# An antibody on the helices of a copper-binding bundle

A glutamate sits on the side of a helix, with the charged and polar side chains of an antibody light chain gathered around it. It belongs to our target, a bacterial four-helix bundle copper-binding protein, and the binder is an antibody Fv. Every structure and outcome here is computed, not measured.

Target: MYMPIGNSFRFTAIKKYQSYKINLMNHEELISTLNECANYCNHCADACLEEDHIQMMVTCIRYDRMCAEVCSSLAKLLSINVPSQKLMALVEYCKNLCASCAEECSSHEAQHCQNCAAACKRCVDACSKFLYNH

Starting binder: VH: QVHLQQSGAELMKPGASVKISCKATGYDLSKFFLEWVKQRPGHGLEWLGEIFQNMRAVHYNEKFKGKATFTTDTSSNTAYMQLSSLTSEDSAVYYCSRFDVAQGKHYWGQGTSVTVSS VL: DIVMTQATPSIPVTPGESVSISCRSNKSLDDFFGHTPLYWFLQRPGQSPRLLIFRASNRLSGVPDRFSGSGSGTAFTLRISRVEAADVGIYFCLQRLVLPRTFGAGTKLELK

A model of the two together, with the target as the first chain:
């Protein structure tokens, strides 16, 4: 006995649409977090140039500049239709880089460093969630 | 001069909730991460998590998620940690801390002892 | 989570001796740029922990030069030369490479 196609098809389509929305939401969250992190890192690197003892800020500037580039690049790649599996290594690299940047920036009293550290930790969380779900 | 002053010792019954305060003086609490640490006799130190109010950042150690809740009150420059559904495993000294090596100092509260008795 | 292991729970010492306290991690603590976010604390009886060494080998300002840290990767050492009575207490290592932050179980330094 053949089941009515209308009811079975609608249920299957609803489940696929809901799964698709959940995946899209995960990418949008990570993309937004990465772009925000890149902005905080670029600002922090620039603000570090205004500190009186710039020699003490060299490591922070380097972490900030690299973190900003990697975060921005990953956000762009996540914005195109690339299979998530192809990006896993870059996401893990980005996560580890953001963690190092966060630790370095949090060691400086300057507000731009503290704010950057928080943004980088949010990025670590978003990368970890992405890695766990894929 | 940065200082973290914690609330006094608490004697609690199982199943209750307790809220520990950490008042900051000498800086604006909302502008930095504040960390919470648990110390049980013979178990060493466990990091519970951290909060940074102005950046809306809160991180919990997964082991304590749902057990501990962090909040801040900007008007009184005070951080709070609430422990819910207390058990004997929650009997410990709890510290608030601001980790800051750039000033050549780290800042710890004096600790708050929580004792959960049956 | 990164597990920090201090295999020796207690070390008895005589004042004037040198001592080494070991700490190991189950994963490398070296970060992307070759820095090592490993920290050493001393907790004296009845006191809050006090930071001694940051980033594996750097002494905090005001910490005597007889304290030194070394190590990278997964193995770390705190060395105390010419131990004094004020050095008694429990020494903890802490990793800050990833969340959650994790501590070693501690090594108690006590006078013979």

Numbering runs sequentially along each chain, without an antibody scheme. At the start, the light chain surrounds that glutamate, target E103, while the heavy chain covers target Q111 through D125.

## CDR-H2 and the helix around A118

Under heavy-chain F32L/F52N, the predicted interface becomes weaker. Heavy-chain F52 rests on target Q114 and A118, whereas asparagine only grazes Q114. Leucine at 32 keeps target Q114 but lets go of E109. Both edits remove an aromatic face, so either could be responsible.

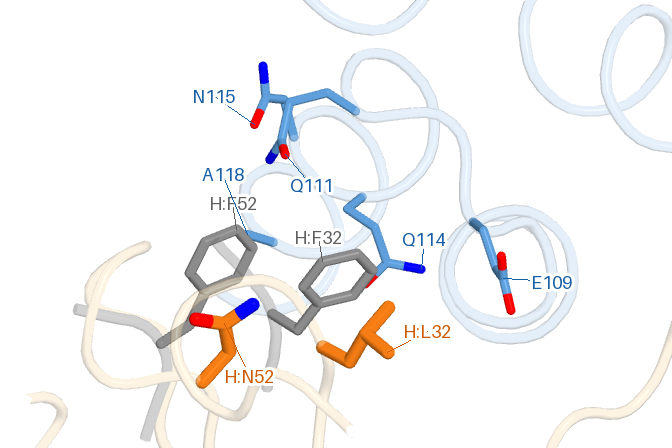
Heavy-chain F32L/F52N near target E109, Q114 and A118, with old side chains gray, new ones orange and target residues blue. Throughout, dashed lines are the polar contacts of just the one model drawn; the description keeps to bonds found in a majority of the models.

Following heavy-chain E50D/F52D, the modelled complex is far less stable, with no reliable placement for the binder. Heavy-chain E50 forms a salt bridge with target K121, which the shorter aspartate may struggle to reach. The other aspartate would bring charge to the nonpolar target A118.

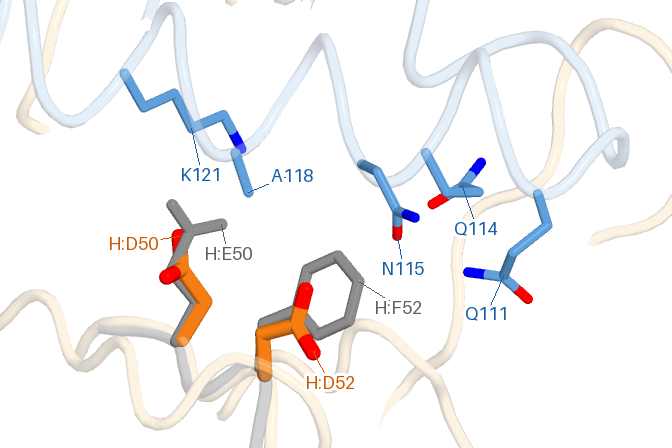
Heavy-chain E50D/F52D laid onto the earlier pose, near target Q114, A118 and K121.

Should the binder carry heavy-chain F52T/light-chain R55H, its predicted affinity falls. Threonine merely brushes target A118. Histidine, shorter than arginine and mostly neutral, loses the salt bridge to target E104 and the hydrogen bond to S107. New hydrogen bonds from heavy-chain N54 apparently fail to compensate, and the starting binder remains the current lead.

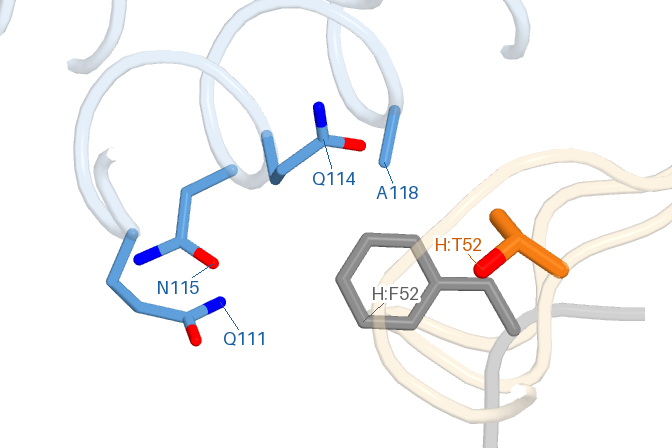
Heavy-chain F52T beside target Q114 and A118.

## The light chain near E103

With heavy-chain F99E/light-chain D31N, the binder is predicted to hold on more tightly, and this design becomes the current lead. Heavy-chain 99 goes from skimming target E103 and S106 to no lasting contact. Light-chain 31 stays against target S100 but drops its hydrogen bond to Y63. Meanwhile, light-chain H35 and R55 engage target E103. Removing a negative charge near that glutamate may help, though neither edit is tested alone.

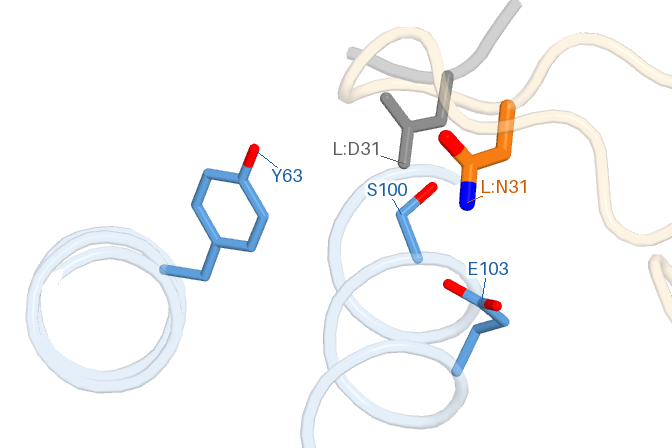
Light-chain D31N among target Y63, S100 and E103.

The heavy-chain R98Y/light-chain R55G variant is expected to bind far more weakly than the current lead. No trustworthy pose emerges. Heavy-chain R98 only grazes target E109, but light-chain R55 bridges both E103 and E104, making its loss the likelier culprit.

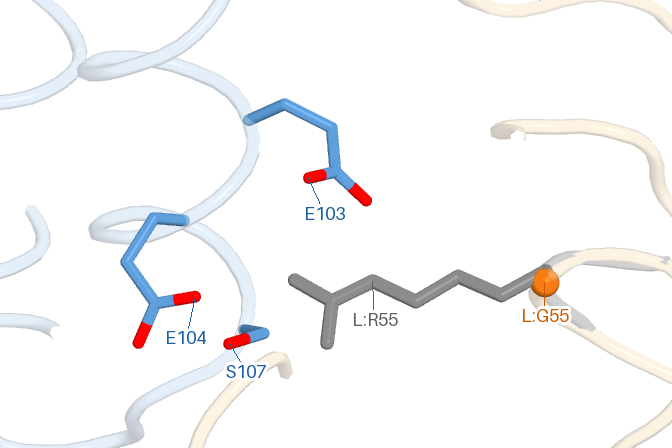
Light-chain R55G laid onto the earlier pose, facing target E103, E104 and S107.

## CDR-H2 beside K121 and R122

Under heavy-chain A57L/light-chain D30Q, the computed interface becomes stronger, and both edits join the current lead. Alanine scarcely reaches target R122, while leucine lies against A118, K121 and R122. Lysine and arginine have long hydrocarbon stems that suit a greasy neighbor. Light-chain 30 has no persistent contact either way, so the leucine offers the more visible explanation.

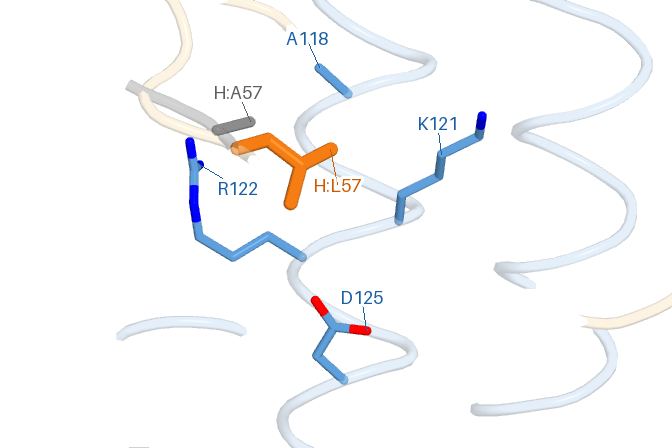
Heavy-chain A57L with target A118, K121, R122 and D125.

## The light-chain loops and the rim at E109

Following light-chain F33Y/R55H, the complex is predicted to be less stable. Tyrosine shifts from target L97, S100 and C101 toward R62 and M66, staying on Y63. Histidine gives up the salt bridges to target E103 and E104. Losing this arginine again accompanies a setback, although the displaced ring may contribute.

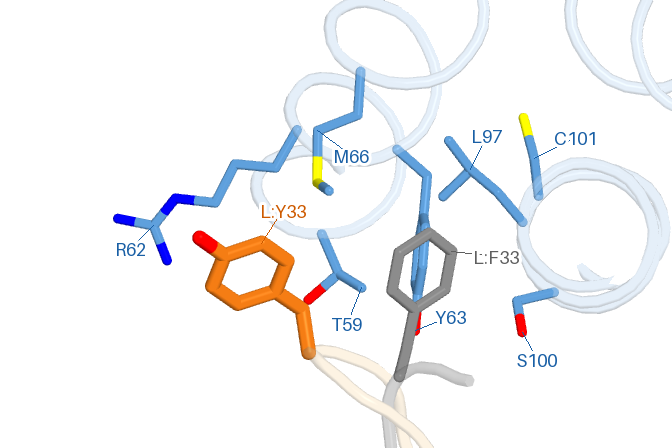
Light-chain F33Y among target R62, Y63, M66, L97 and S100.

Should the binder carry heavy-chain K31R/Q103Y, its expected affinity holds about steady, so the current lead stays. Arginine keeps the backbone hydrogen bond to target Q111 and adds a side-chain bond. Tyrosine trades target E109 for M56, S107 and H108. The contacts don't explain why these additions bring no clear gain.

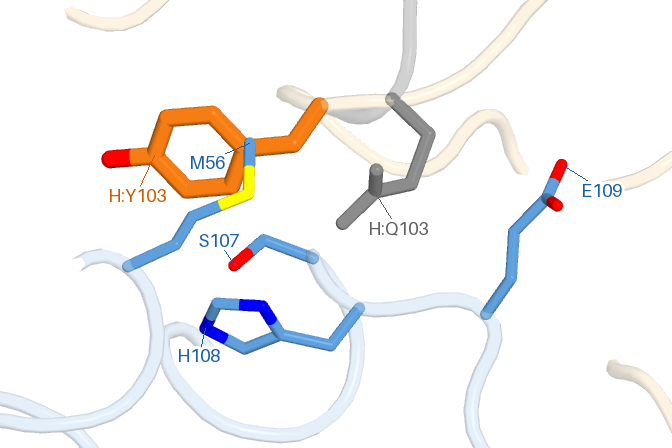
Heavy-chain Q103Y near target M56, S107, H108 and E109.

With heavy-chain F32Y/light-chain H35M, predicted binding is much like the current lead's, and neither edit is kept. Tyrosine preserves the ring's packing and hydrogen-bonds to the backbone of target E109. Methionine touches target E103 but cannot replace histidine's hydrogen bonds to it and Y63. Gain and loss may cancel.

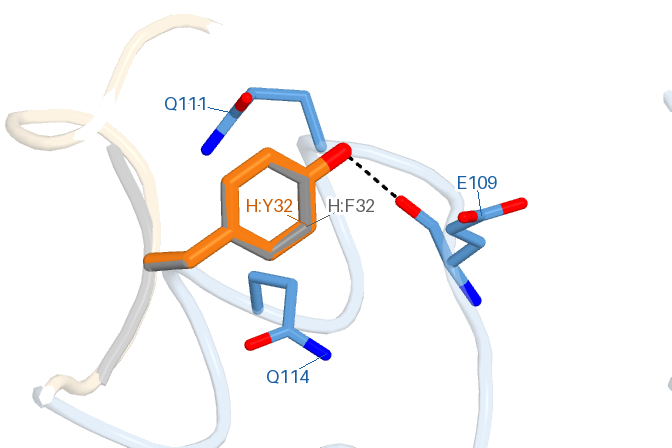
Heavy-chain F32Y beside target E109, Q111 and Q114.

The light-chain H35R/P37L variant is predicted to bind more strongly, and it becomes the current lead. Arginine exchanges histidine's hydrogen bonds for salt bridges to target E103 and E104, while leucine packs against E103 as proline did. Another positive charge on this acidic pair is a plausible cause, though replacing proline could also reshape the loop.

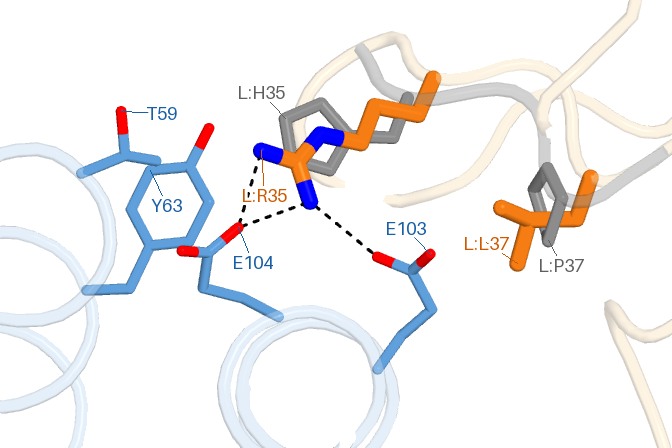
Light-chain H35R/P37L near target Y63, E103 and E104.

## The patch at L97 and the CDR3 loops

Under heavy-chain A102T/light-chain F32L, the modelled interface is neither clearly stronger nor weaker, and the design is set aside. Threonine touches target E109 where alanine touched S107. Leucine retains target Y93, N96, L97 and the backbone bond to S100, while light-chain F33 takes over M66. A smaller hydrophobe seems adequate here.

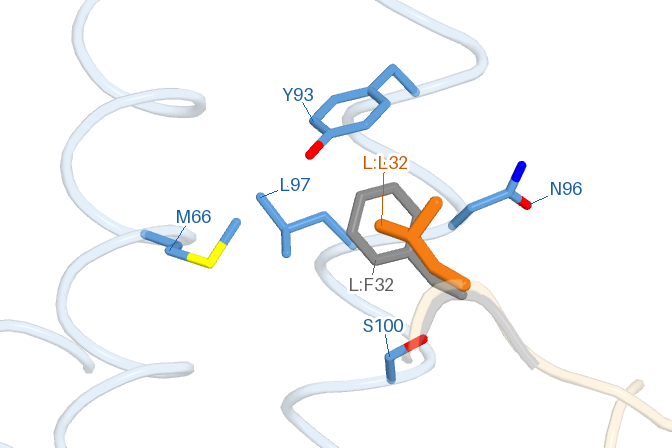
Light-chain F32L with target M66, Y93, N96, L97 and S100.

Following heavy-chain E99I/light-chain L97V, the predicted complex is about equally stable, leaving the current lead unchanged. Heavy-chain E99 has by now found a salt bridge to target K121, which isoleucine forfeits. Light-chain 97 has no settled contact before or after. That bridge appears dispensable, perhaps because heavy-chain E50 serves the same lysine.

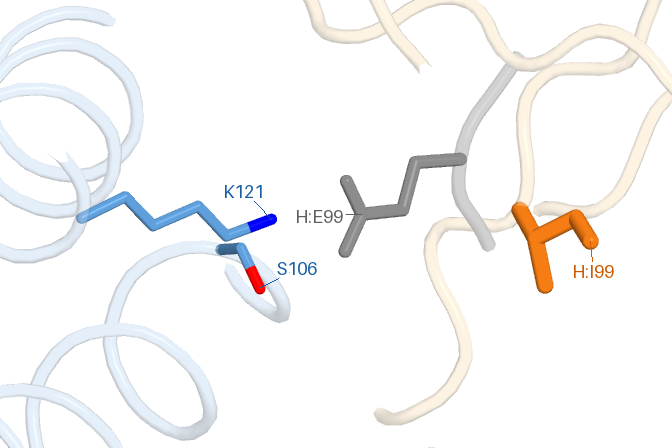
Heavy-chain E99I near target S106 and K121.

## Around CDR-H2

Should the binder carry heavy-chain F52H/V101P, its computed affinity falls. Histidine keeps target A118 but loses Q114, and proline abandons valine's packing on target S107, H108 and E109. A smaller, more polar ring and a stiffer CDR-H3 could each be costly.

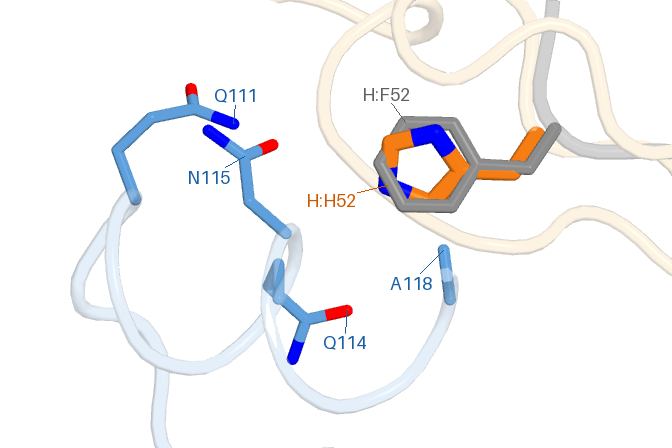
Heavy-chain F52H beside target Q114 and A118.

With heavy-chain R56K/light-chain Y39R, predicted binding roughly matches the current lead, which stays. Lysine skims target R122 just as arginine did. Light-chain 39 goes from grazing target E103 to no regular contact, suggesting that added positive charge needs to reach the glutamates to help.

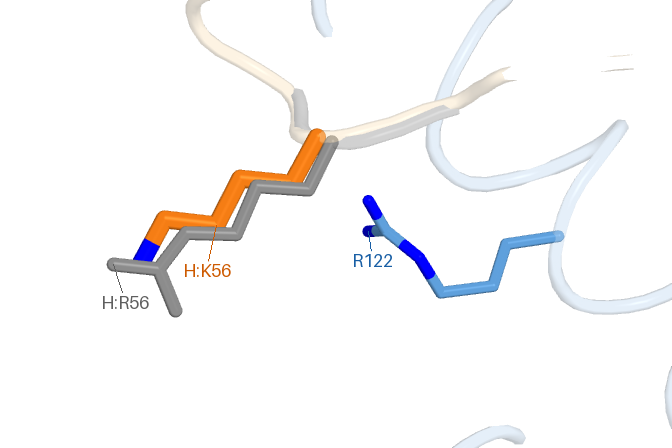
Heavy-chain R56K near target R122.

The heavy-chain L57F/light-chain F33G variant is expected to bind on par with the current lead and is not carried forward. Phenylalanine covers target K121 and R122, where leucine now covers A118 and K121. Glycine surrenders the ring's packing, but its backbone hydrogen-bonds to target Y63 and S100, and light-chain F32 moves onto Y63, possibly making up the difference.

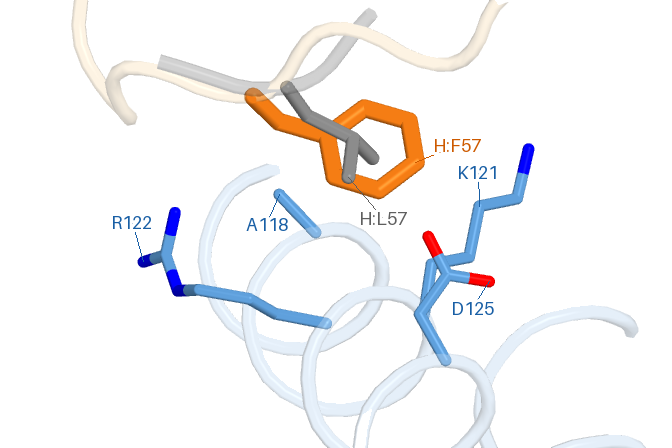
Heavy-chain L57F with target A118, K121, R122 and D125.

## What this target wants

The best design carries heavy-chain A57L/F99E and light-chain D30Q/D31N/H35R/P37L. Its interface is confidently modelled, and its predicted binding is far better than the start's.

Final binder: VH: QVHLQQSGAELMKPGASVKISCKATGYDLSKFFLEWVKQRPGHGLEWLGEIFQNMRLVHYNEKFKGKATFTTDTSSNTAYMQLSSLTSEDSAVYYCSREDVAQGKHYWGQGTSVTVSS VL: DIVMTQATPSIPVTPGESVSISCRSNKSLQNFFGRTLLYWFLQRPGQSPRLLIFRASNRLSGVPDRFSGSGSGTAFTLRISRVEAADVGIYFCLQRLVLPRTFGAGTKLELK

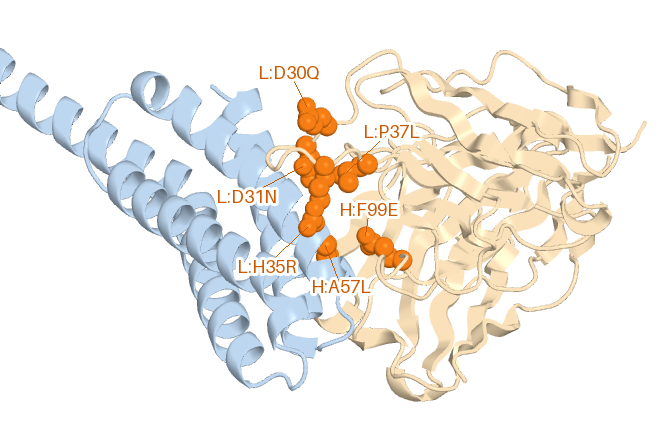
The whole final complex, with the target pale blue, the binder pale orange and side chains that differ from the start as orange spheres.

Because edits always come in pairs, each position's role is an inference. The predictions favor long, positive side chains at light-chain 35 and 55, reaching target E103 and E104, with a neutral residue nearby at light-chain 31. They also favor phenylalanine at heavy-chain 52 over target Q114 and A118, a sizeable hydrophobe at heavy-chain 57 along K121, and glutamate at heavy-chain 50 to meet that lysine's charge. Light-chain 32 covers the patch around target L97 with either phenylalanine or leucine.

The changes to avoid are small or polar replacements for heavy-chain F52 and the loss of light-chain R55, since every design with either is predicted to bind more weakly.